# Remodelling a Two-Helix Binder Against an MpsC Family Protein

The target is the Na-translocating system protein MpsC family protein from Clostridium, and the binder is a minibinder of 68 residues. Every structure and every effect described here is computed, the effects by comparing how a structure prediction model scores each interface; none has been measured.

Target sequence: MCILGKEMNYIVESCISGIIKKSMGRGPEKTKVDIKEGNINIYIKGILSQIEKTALQKEKNYERVKFFRQGLTPILTKEIEEEISEILSKQVHITFNNENIHENYMEMVLKII

Starting binder sequence: MSRRERRLERRKKIIKEIYDLFMDLKDDIRKIEDPEERERLMKIYKQYMRWFGRIVRFLEREDDDEED

## E17S, L21F, Y45L

The first variant changes three binder residues at once: E17S and L21F on helix 1, and Y45L on helix 2. Predicted affinity decreases sharply, and the starting design remains the current lead. In that lead, the binder's E17 forms a salt bridge with the target's R64 and lies against F67. L21 fills a site lined by N61, R64 and V65, while Y45 rests on I51. The variant has no reliable predicted placement on the target, so its new contacts cannot be read. One plausible factor is that serine, short and uncharged, can neither pair with R64 nor cover much of F67. The three changes are not separated here, so the loss cannot be assigned to any one of them.

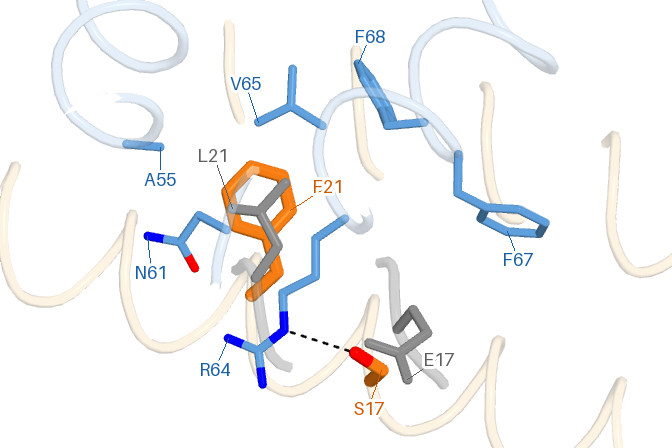
Close-up of E17S and L21F, with the old side chains in gray, the new ones in orange and the target's A55, N61, R64, V65, F67 and F68 in blue. The close-ups each come from a single predicted structure, whose polar contacts are dashed; the text follows the consensus of the predictions, so the two can differ.

## E17K, R40S, F58W

This variant places lysine at position 17, serine at 40 and tryptophan at 58. It is predicted to diminish binding, and the current lead stays unchanged. The binder's E17 again gives up its salt bridge with the target's R64, this time to a residue of the opposite charge. On helix 2, R40 has only marginal contact with the target's Q50, whereas F58 sits against P74 and I75. The model does not settle on a trustworthy arrangement for the variant. A reasonable inference is that K17 and R64, both positively charged, repel each other. The larger ring of W58 may also fit poorly, but the combined test cannot say.

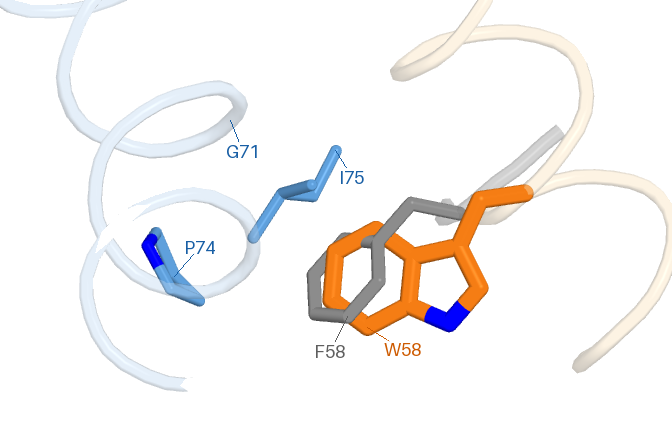
Close-up of F58W, laid onto the earlier design's pose, beside the target's G71, P74 and I75.

## D20E, L25Y, I55L

Here helix 1 receives D20E and L25Y, and helix 2 receives I55L. Computed binding goes down by a large margin, so none of the three is kept. The binder's D20 only grazes the target's R64, and glutamate preserves its negative charge. L25 is more deeply involved, lying against I51, T54 and A55, and I55 covers F68, G71 and L72. With no dependable pose for the variant, the fate of these contacts is unknown. Tyrosine is bulkier than leucine and carries a polar hydroxyl, so Y25 may suit the mostly nonpolar site around I51 and A55 less well. That remains an inference, since I55L could also contribute.

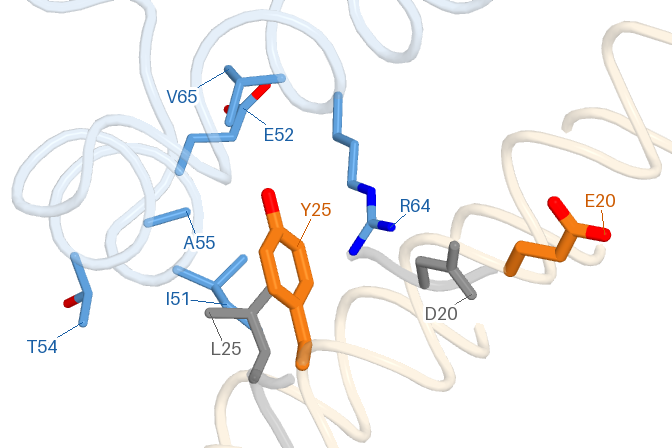
Close-up of D20E and L25Y near the target's I51, E52, T54, A55, R64 and V65.

## R4K, D20L, K43R

The next variant combines R4K and D20L on helix 1 with K43R on helix 2. The modelled interaction gets stronger, and this variant becomes the current lead, carrying all three changes forward. Positions 4 and 43 have no lasting contact with the target before or after, and both keep their positive charge. At position 20, the binder's aspartate had only a glancing contact with the target's R64; L20 now lies firmly against it. Elsewhere, W51 gains contact with L76, while L25 loses T54. The likeliest contributor is L20, whose nonpolar side chain can cover the carbon-rich part of R64, although no variant tests it alone.

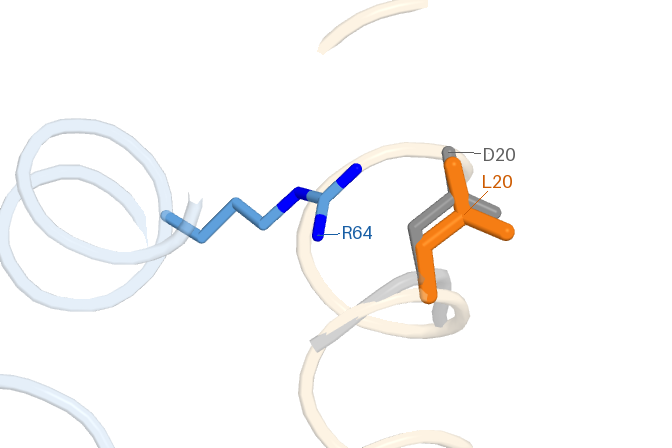
Close-up of D20L beside the target's R64.

## R40E, Y48W

Both changes in this variant fall on helix 2: R40E and Y48W. Predicted affinity drops steeply, and the current lead holds its place. The binder's R40 lies near the target's R26, a pairing of like charges, and E40 removes that clash without forming a steady contact of its own. Y48 does much more: it touches M24, S49, I51, E52 and F68 and hydrogen-bonds to S49 and E52. W48 keeps I51, E52 and F68 but loses the other contacts and both hydrogen bonds. New contacts from L25 to T54 and from F58 to P74 and I75 do not rescue the variant. The lost polar contacts at position 48 offer a likely, though unproven, explanation.

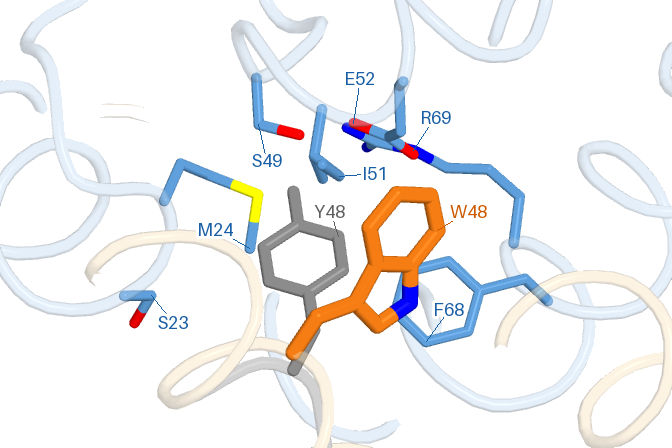
Close-up of Y48W among the target's S23, M24, S49, I51, E52, F68 and R69.

## E17M, Y48D

This variant puts methionine at position 17 and aspartate at position 48. Together the changes are predicted to boost binding, and both are carried into the new current lead. The binder's E17 loses its salt bridge with the target's R64, yet M17 still touches R64 and F67 and adds E63. D48 keeps the hydrogen bond to S49 and contacts with I51 and F68, but it places a negative charge close to E52, an apparent liability. K13 also reaches F67, L21 reaches F68, and Y45 touches I51. Methionine's long, nonpolar side chain plausibly suits F67. How the benefit divides between the two positions is unknown.

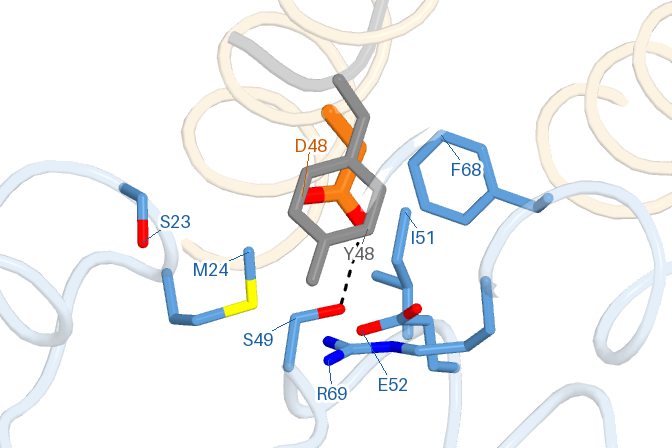
Close-up of Y48D among the target's S23, M24, S49, I51, E52, F68 and R69.

## L21S, E37R

L21S on helix 1 is paired with E37R on helix 2. The modelled interaction becomes much weaker, and the current lead is retained. The binder's L21 now contacts the target's N61, R64, V65 and F68, making it a central nonpolar residue on its helix. E37, by contrast, has only a slight contact with Q50. No convincing placement emerges for the variant, so the replacement contacts cannot be described. Serine is smaller and more polar than leucine, and it would probably leave V65 and F68 poorly covered. The reversed charge at position 37 was tested at the same time, which keeps this explanation tentative.

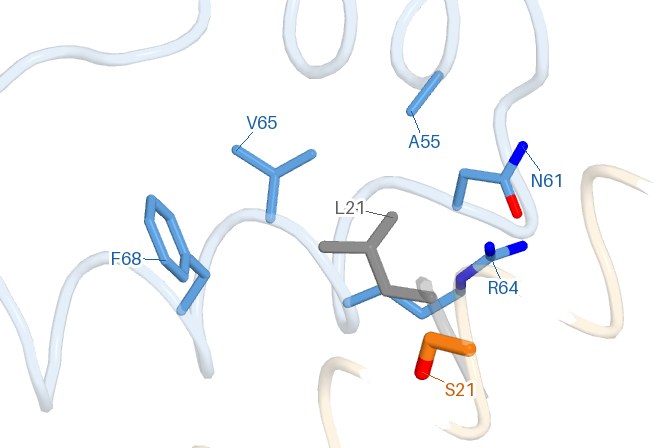
Close-up of L21S near the target's A55, N61, R64, V65 and F68.

## I55L, F58Y

Two helix 2 residues change in this variant: I55L and F58Y. A large fall in predicted affinity follows, leaving the current lead as it was. The binder's I55 fits against the target's F68, G71 and L72, and F58 lies on I75. Neither replacement can be followed to a confident new position. Leucine is as nonpolar as isoleucine but branches differently, while tyrosine adds a hydroxyl to phenylalanine's ring. That polar group may be unwelcome beside the nonpolar I75, although the altered shape at position 55 could matter as much or more.

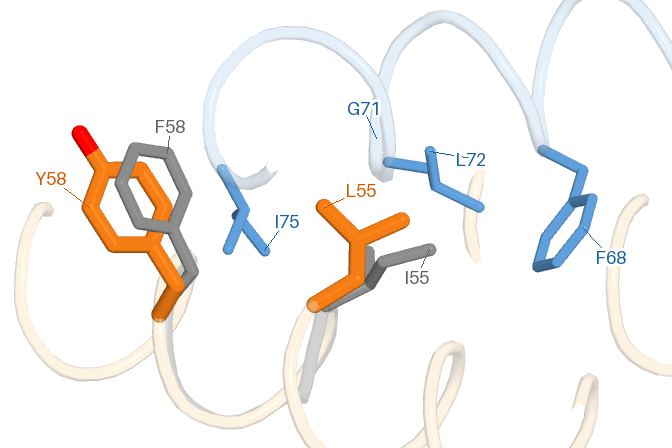
Close-up of I55L and F58Y, laid onto the earlier design's pose, with the target's F68, G71, L72 and I75.

## L21F, R54M

Phenylalanine replaces L21 on helix 1, and methionine replaces R54 on helix 2. Computed binding goes far down, and neither change is adopted. The binder's L21 touches the target's N61, R64, V65 and F68. R54 combines contact with I75 and a salt bridge to E79. The variant's pose is too uncertain to show what F21 or M54 does. Methionine has no charge with which to answer E79, so losing that salt bridge is one plausible cost. Phenylalanine's greater bulk at position 21 is another, and the test does not distinguish them.

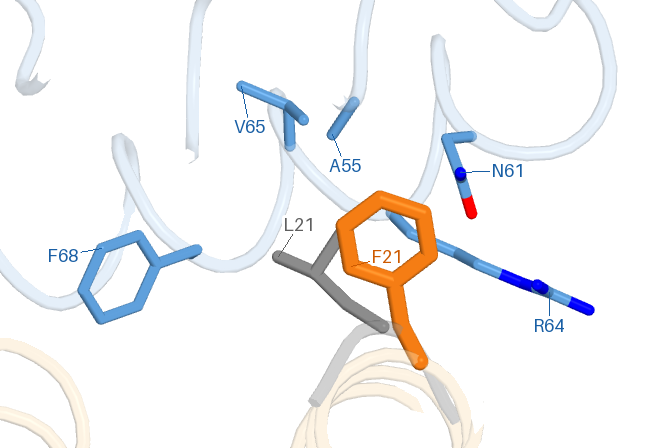
Close-up of L21F, laid onto the earlier design's pose, near the target's A55, N61, R64, V65 and F68.

## L21I, I29V

This variant makes two conservative changes on helix 1, L21I and I29V. Even so, predicted affinity falls heavily, and the current lead survives. The binder shifts on the target. I21 touches I51, A55, R64 and V65 but no longer N61 or F68, while V29 loses the slight contact that I29 had with I51. The shift brings I14 to F68 and G71 and turns F22 from F68 to I51. It also costs M17 its contact with E63 and I18 its contact with F67. Leucine and isoleucine are similarly nonpolar, so side-chain shape may matter at position 21, but I29V prevents a firm conclusion.

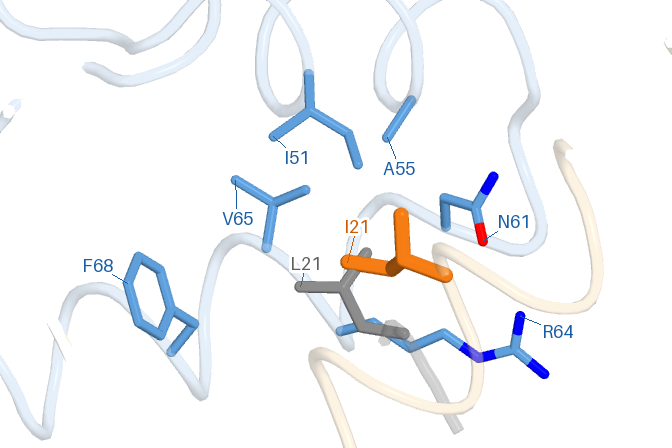
Close-up of L21I near the target's I51, A55, N61, R64, V65 and F68.

## I14V, W51N

I14V trims a side chain on helix 1, and W51N replaces a large aromatic residue on helix 2. The modelled interaction gets stronger, so both changes enter the new current lead. The binder's V14 keeps the contact with the target's F67. W51 had covered S23, M24, F68, L72, I75 and L76, with a hydrogen bond to the backbone of S23. N51 keeps that bond, adds another to S23, and retains contact with F68 and L72. R54 also hydrogen-bonds to S23, though L21 loses F68 and Q47 loses its bond to the backbone of K22. The small, polar asparagine seems well matched to S23, but the gain belongs to the pair of changes.

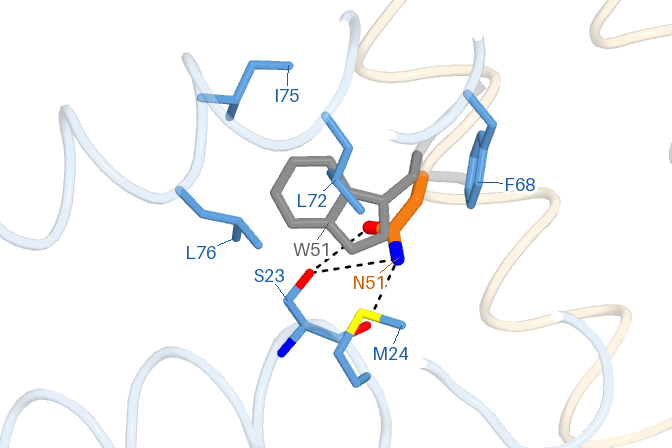
Close-up of W51N among the target's S23, M24, F68, L72, I75 and L76.

## K26R, F58K

K26R exchanges one positive residue for another on helix 1, while F58K brings a positive charge to helix 2. The variant is predicted to diminish binding severely, and the current lead does not change. The binder's K26 has no steady contact with the target. F58 lies on I75, and the model gives no credible view of what K58 does instead. A charged lysine is a poor chemical substitute for an aromatic ring beside a nonpolar residue, which probably contributes to the loss. K26R is not tested separately, but it preserves charge at a position without a steady contact.

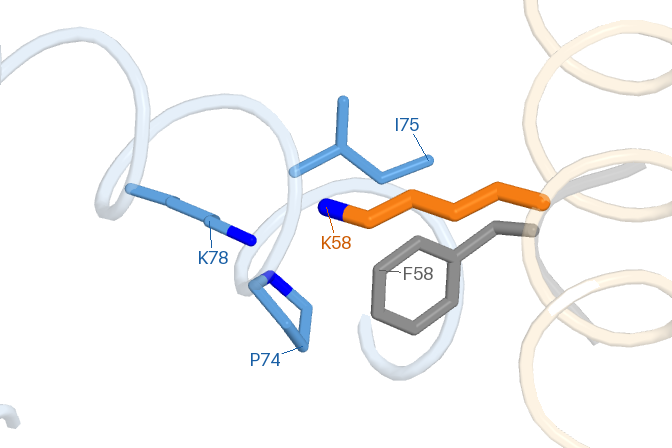
Close-up of F58K, laid onto the earlier design's pose, with the target's P74, I75 and K78.

## E9L, I15L

Both changes here lie on helix 1, E9L and I15L. Computed binding is essentially unchanged, and the current lead is kept. Neither position touches the target steadily, before or after. The only recorded difference is that the binder's K13 loses its contact with the target's F67. Since the changed side chains remain away from the interface, a near-neutral result is unsurprising.

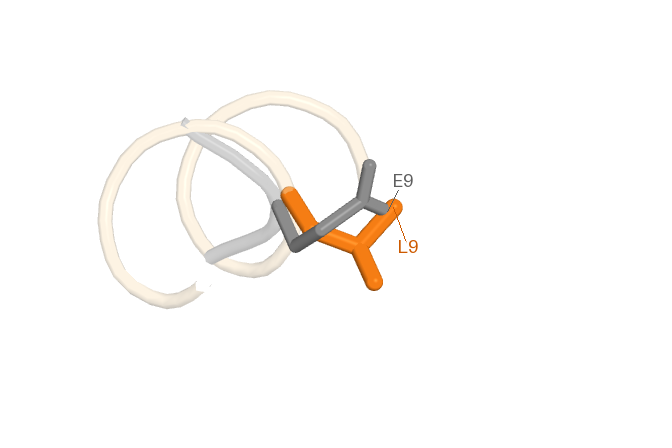
Close-up of E9L, where no target residue is close enough to be drawn.

## I18L, D65K

I18L alters helix 1, and D65K reverses a charge near the end of helix 2. Predicted affinity decreases, and the current lead remains in place. The binder's L18 still touches the target's F67 and F68, just as I18 does, and position 65 has no steady contact in either design. Q47 even regains a hydrogen bond to the backbone of K22. These contacts do not explain the decline.

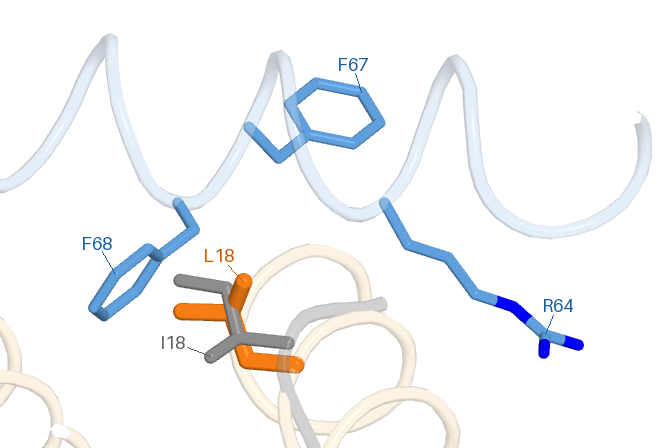
Close-up of I18L near the target's R64, F67 and F68.

## R10F, I18L, E33G

This variant joins R10F and I18L on helix 1 with E33G in the loop between the helices. The modelled interaction gets far weaker, and all three changes are set aside. In the current lead, only the binder's I18 among these residues contacts the target, at F67 and F68. The variant's own placement is unresolved. Glycine is unusually flexible, so G33 may loosen the connection that holds the helices together, but R10F and I18L are equally open to suspicion.

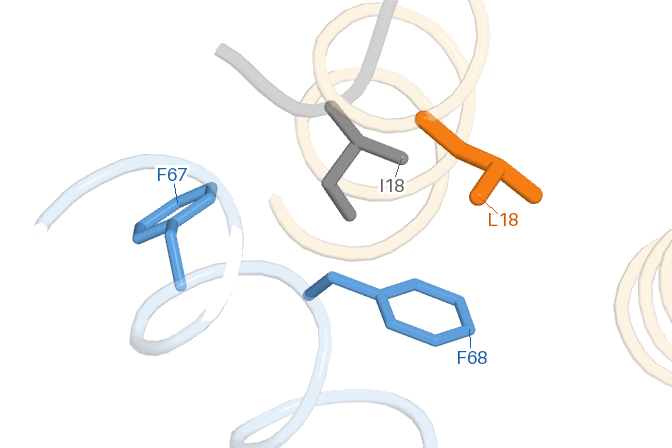
Close-up of I18L beside the target's F67 and F68.

## I18L, I44P

I18L is now combined with I44P on helix 2. Predicted affinity suffers a large decrease, and the current lead stands. The binder's I18 contacts the target's F67 and F68, and I44 contacts I51; neither contact can be traced with confidence in the variant. Proline tends to disrupt a helix when placed within it, making P44 a plausible source of the damage. I18L may add to it.

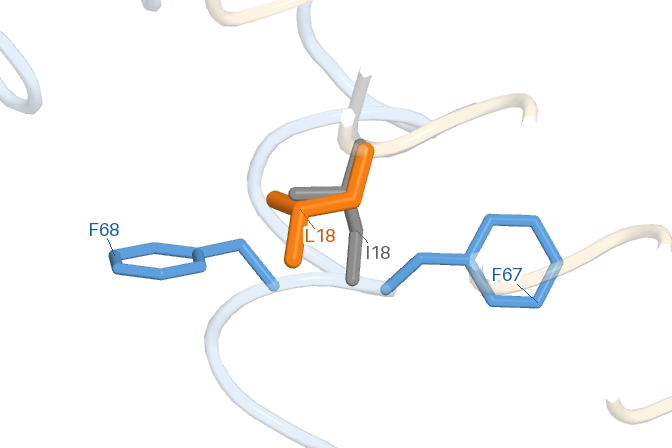
Close-up of I18L, laid onto the earlier design's pose, beside the target's F67 and F68.

## F22Y, D34S, I44P

The last variant combines F22Y on helix 1, D34S in the loop and I44P on helix 2. Computed binding goes down greatly, and the current lead is not replaced. The binder moves on the target: Y22 leaves F68 for I51, and P44 leaves I51 for Q50. V14 gains F68 and G71, and I18 exchanges F67 for I51. M17 loses E63, and L20 loses R64. Position 34 has no steady contact in either design. Proline's disruption of helix 2 is a likely contributor to the shift, although F22Y may also take part.

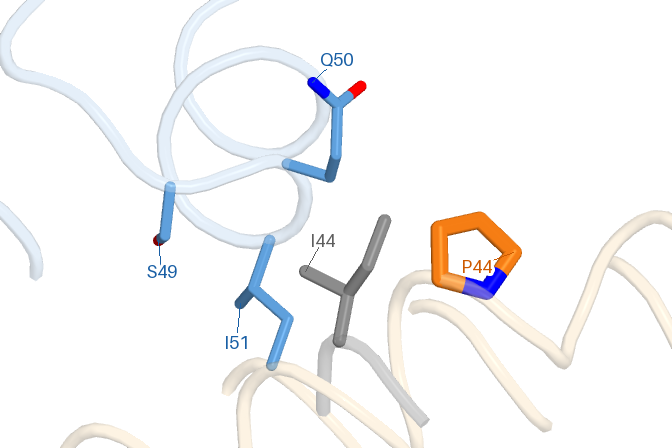
Close-up of I44P near the target's S49, Q50 and I51.

## The Best Design

The variant with I14V and W51N is the best overall. It also carries R4K, D20L, K43R, E17M and Y48D, and its predicted affinity is far higher than that of the starting design.

Final binder sequence: MSRKERRLERRKKVIKMIYLLFMDLKDDIRKIEDPEERERLMRIYKQDMRNFGRIVRFLEREDDDEED

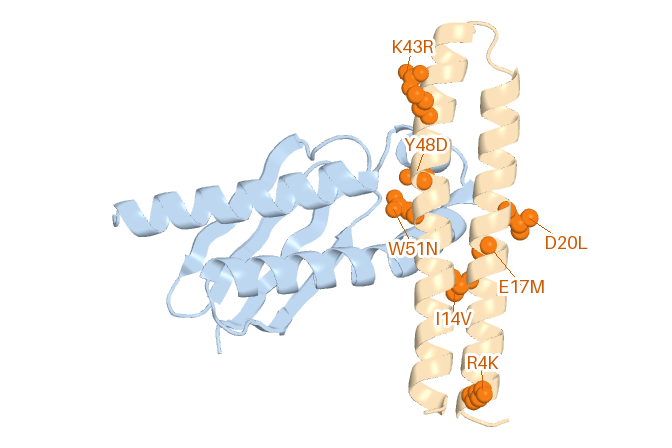
The whole final complex, with the target in pale blue, the binder in pale orange and the side chains that differ from the start as orange spheres.

## What This Target Wants from a Binder

The predictions favor a nonpolar stretch on helix 1 facing the target's R64, V65, F67 and F68. Leucine at 21 and isoleucine at 18 are the safest choices: phenylalanine, serine and isoleucine all accompany losses at 21, as leucine does at 18, though always alongside other changes. Methionine at 17 and leucine at 20 appear in improved designs, whereas serine or lysine at 17 and glutamate at 20 appear in weaker ones.

On helix 2, the predictions favor keeping I55 against F68, G71 and L72, and F58 against I75. Leucine at 55 and tryptophan, tyrosine or lysine at 58 all occur in losing combinations. I44 belongs to the same nonpolar face, and proline there is best avoided.

Polar side chains have a place around S23 and S49. N51 and D48 both hydrogen-bond there in the final design, even though D48 sits uncomfortably close to E52. Charge should complement the target: D24 pairs with K58 and K60, D28 with K58, and R54 with E79. The aspartates were never varied, and R54M was tested only together with L21F, so their individual importance remains open.

Finally, a gentle substitution is not necessarily a safe one. Exchanges between leucine and isoleucine accompany losses at contacting positions, while I15L, away from the target, appears in a nearly neutral variant. The predictions favor preserving the shape of the nonpolar contacts and placing polar groups where the target can answer them.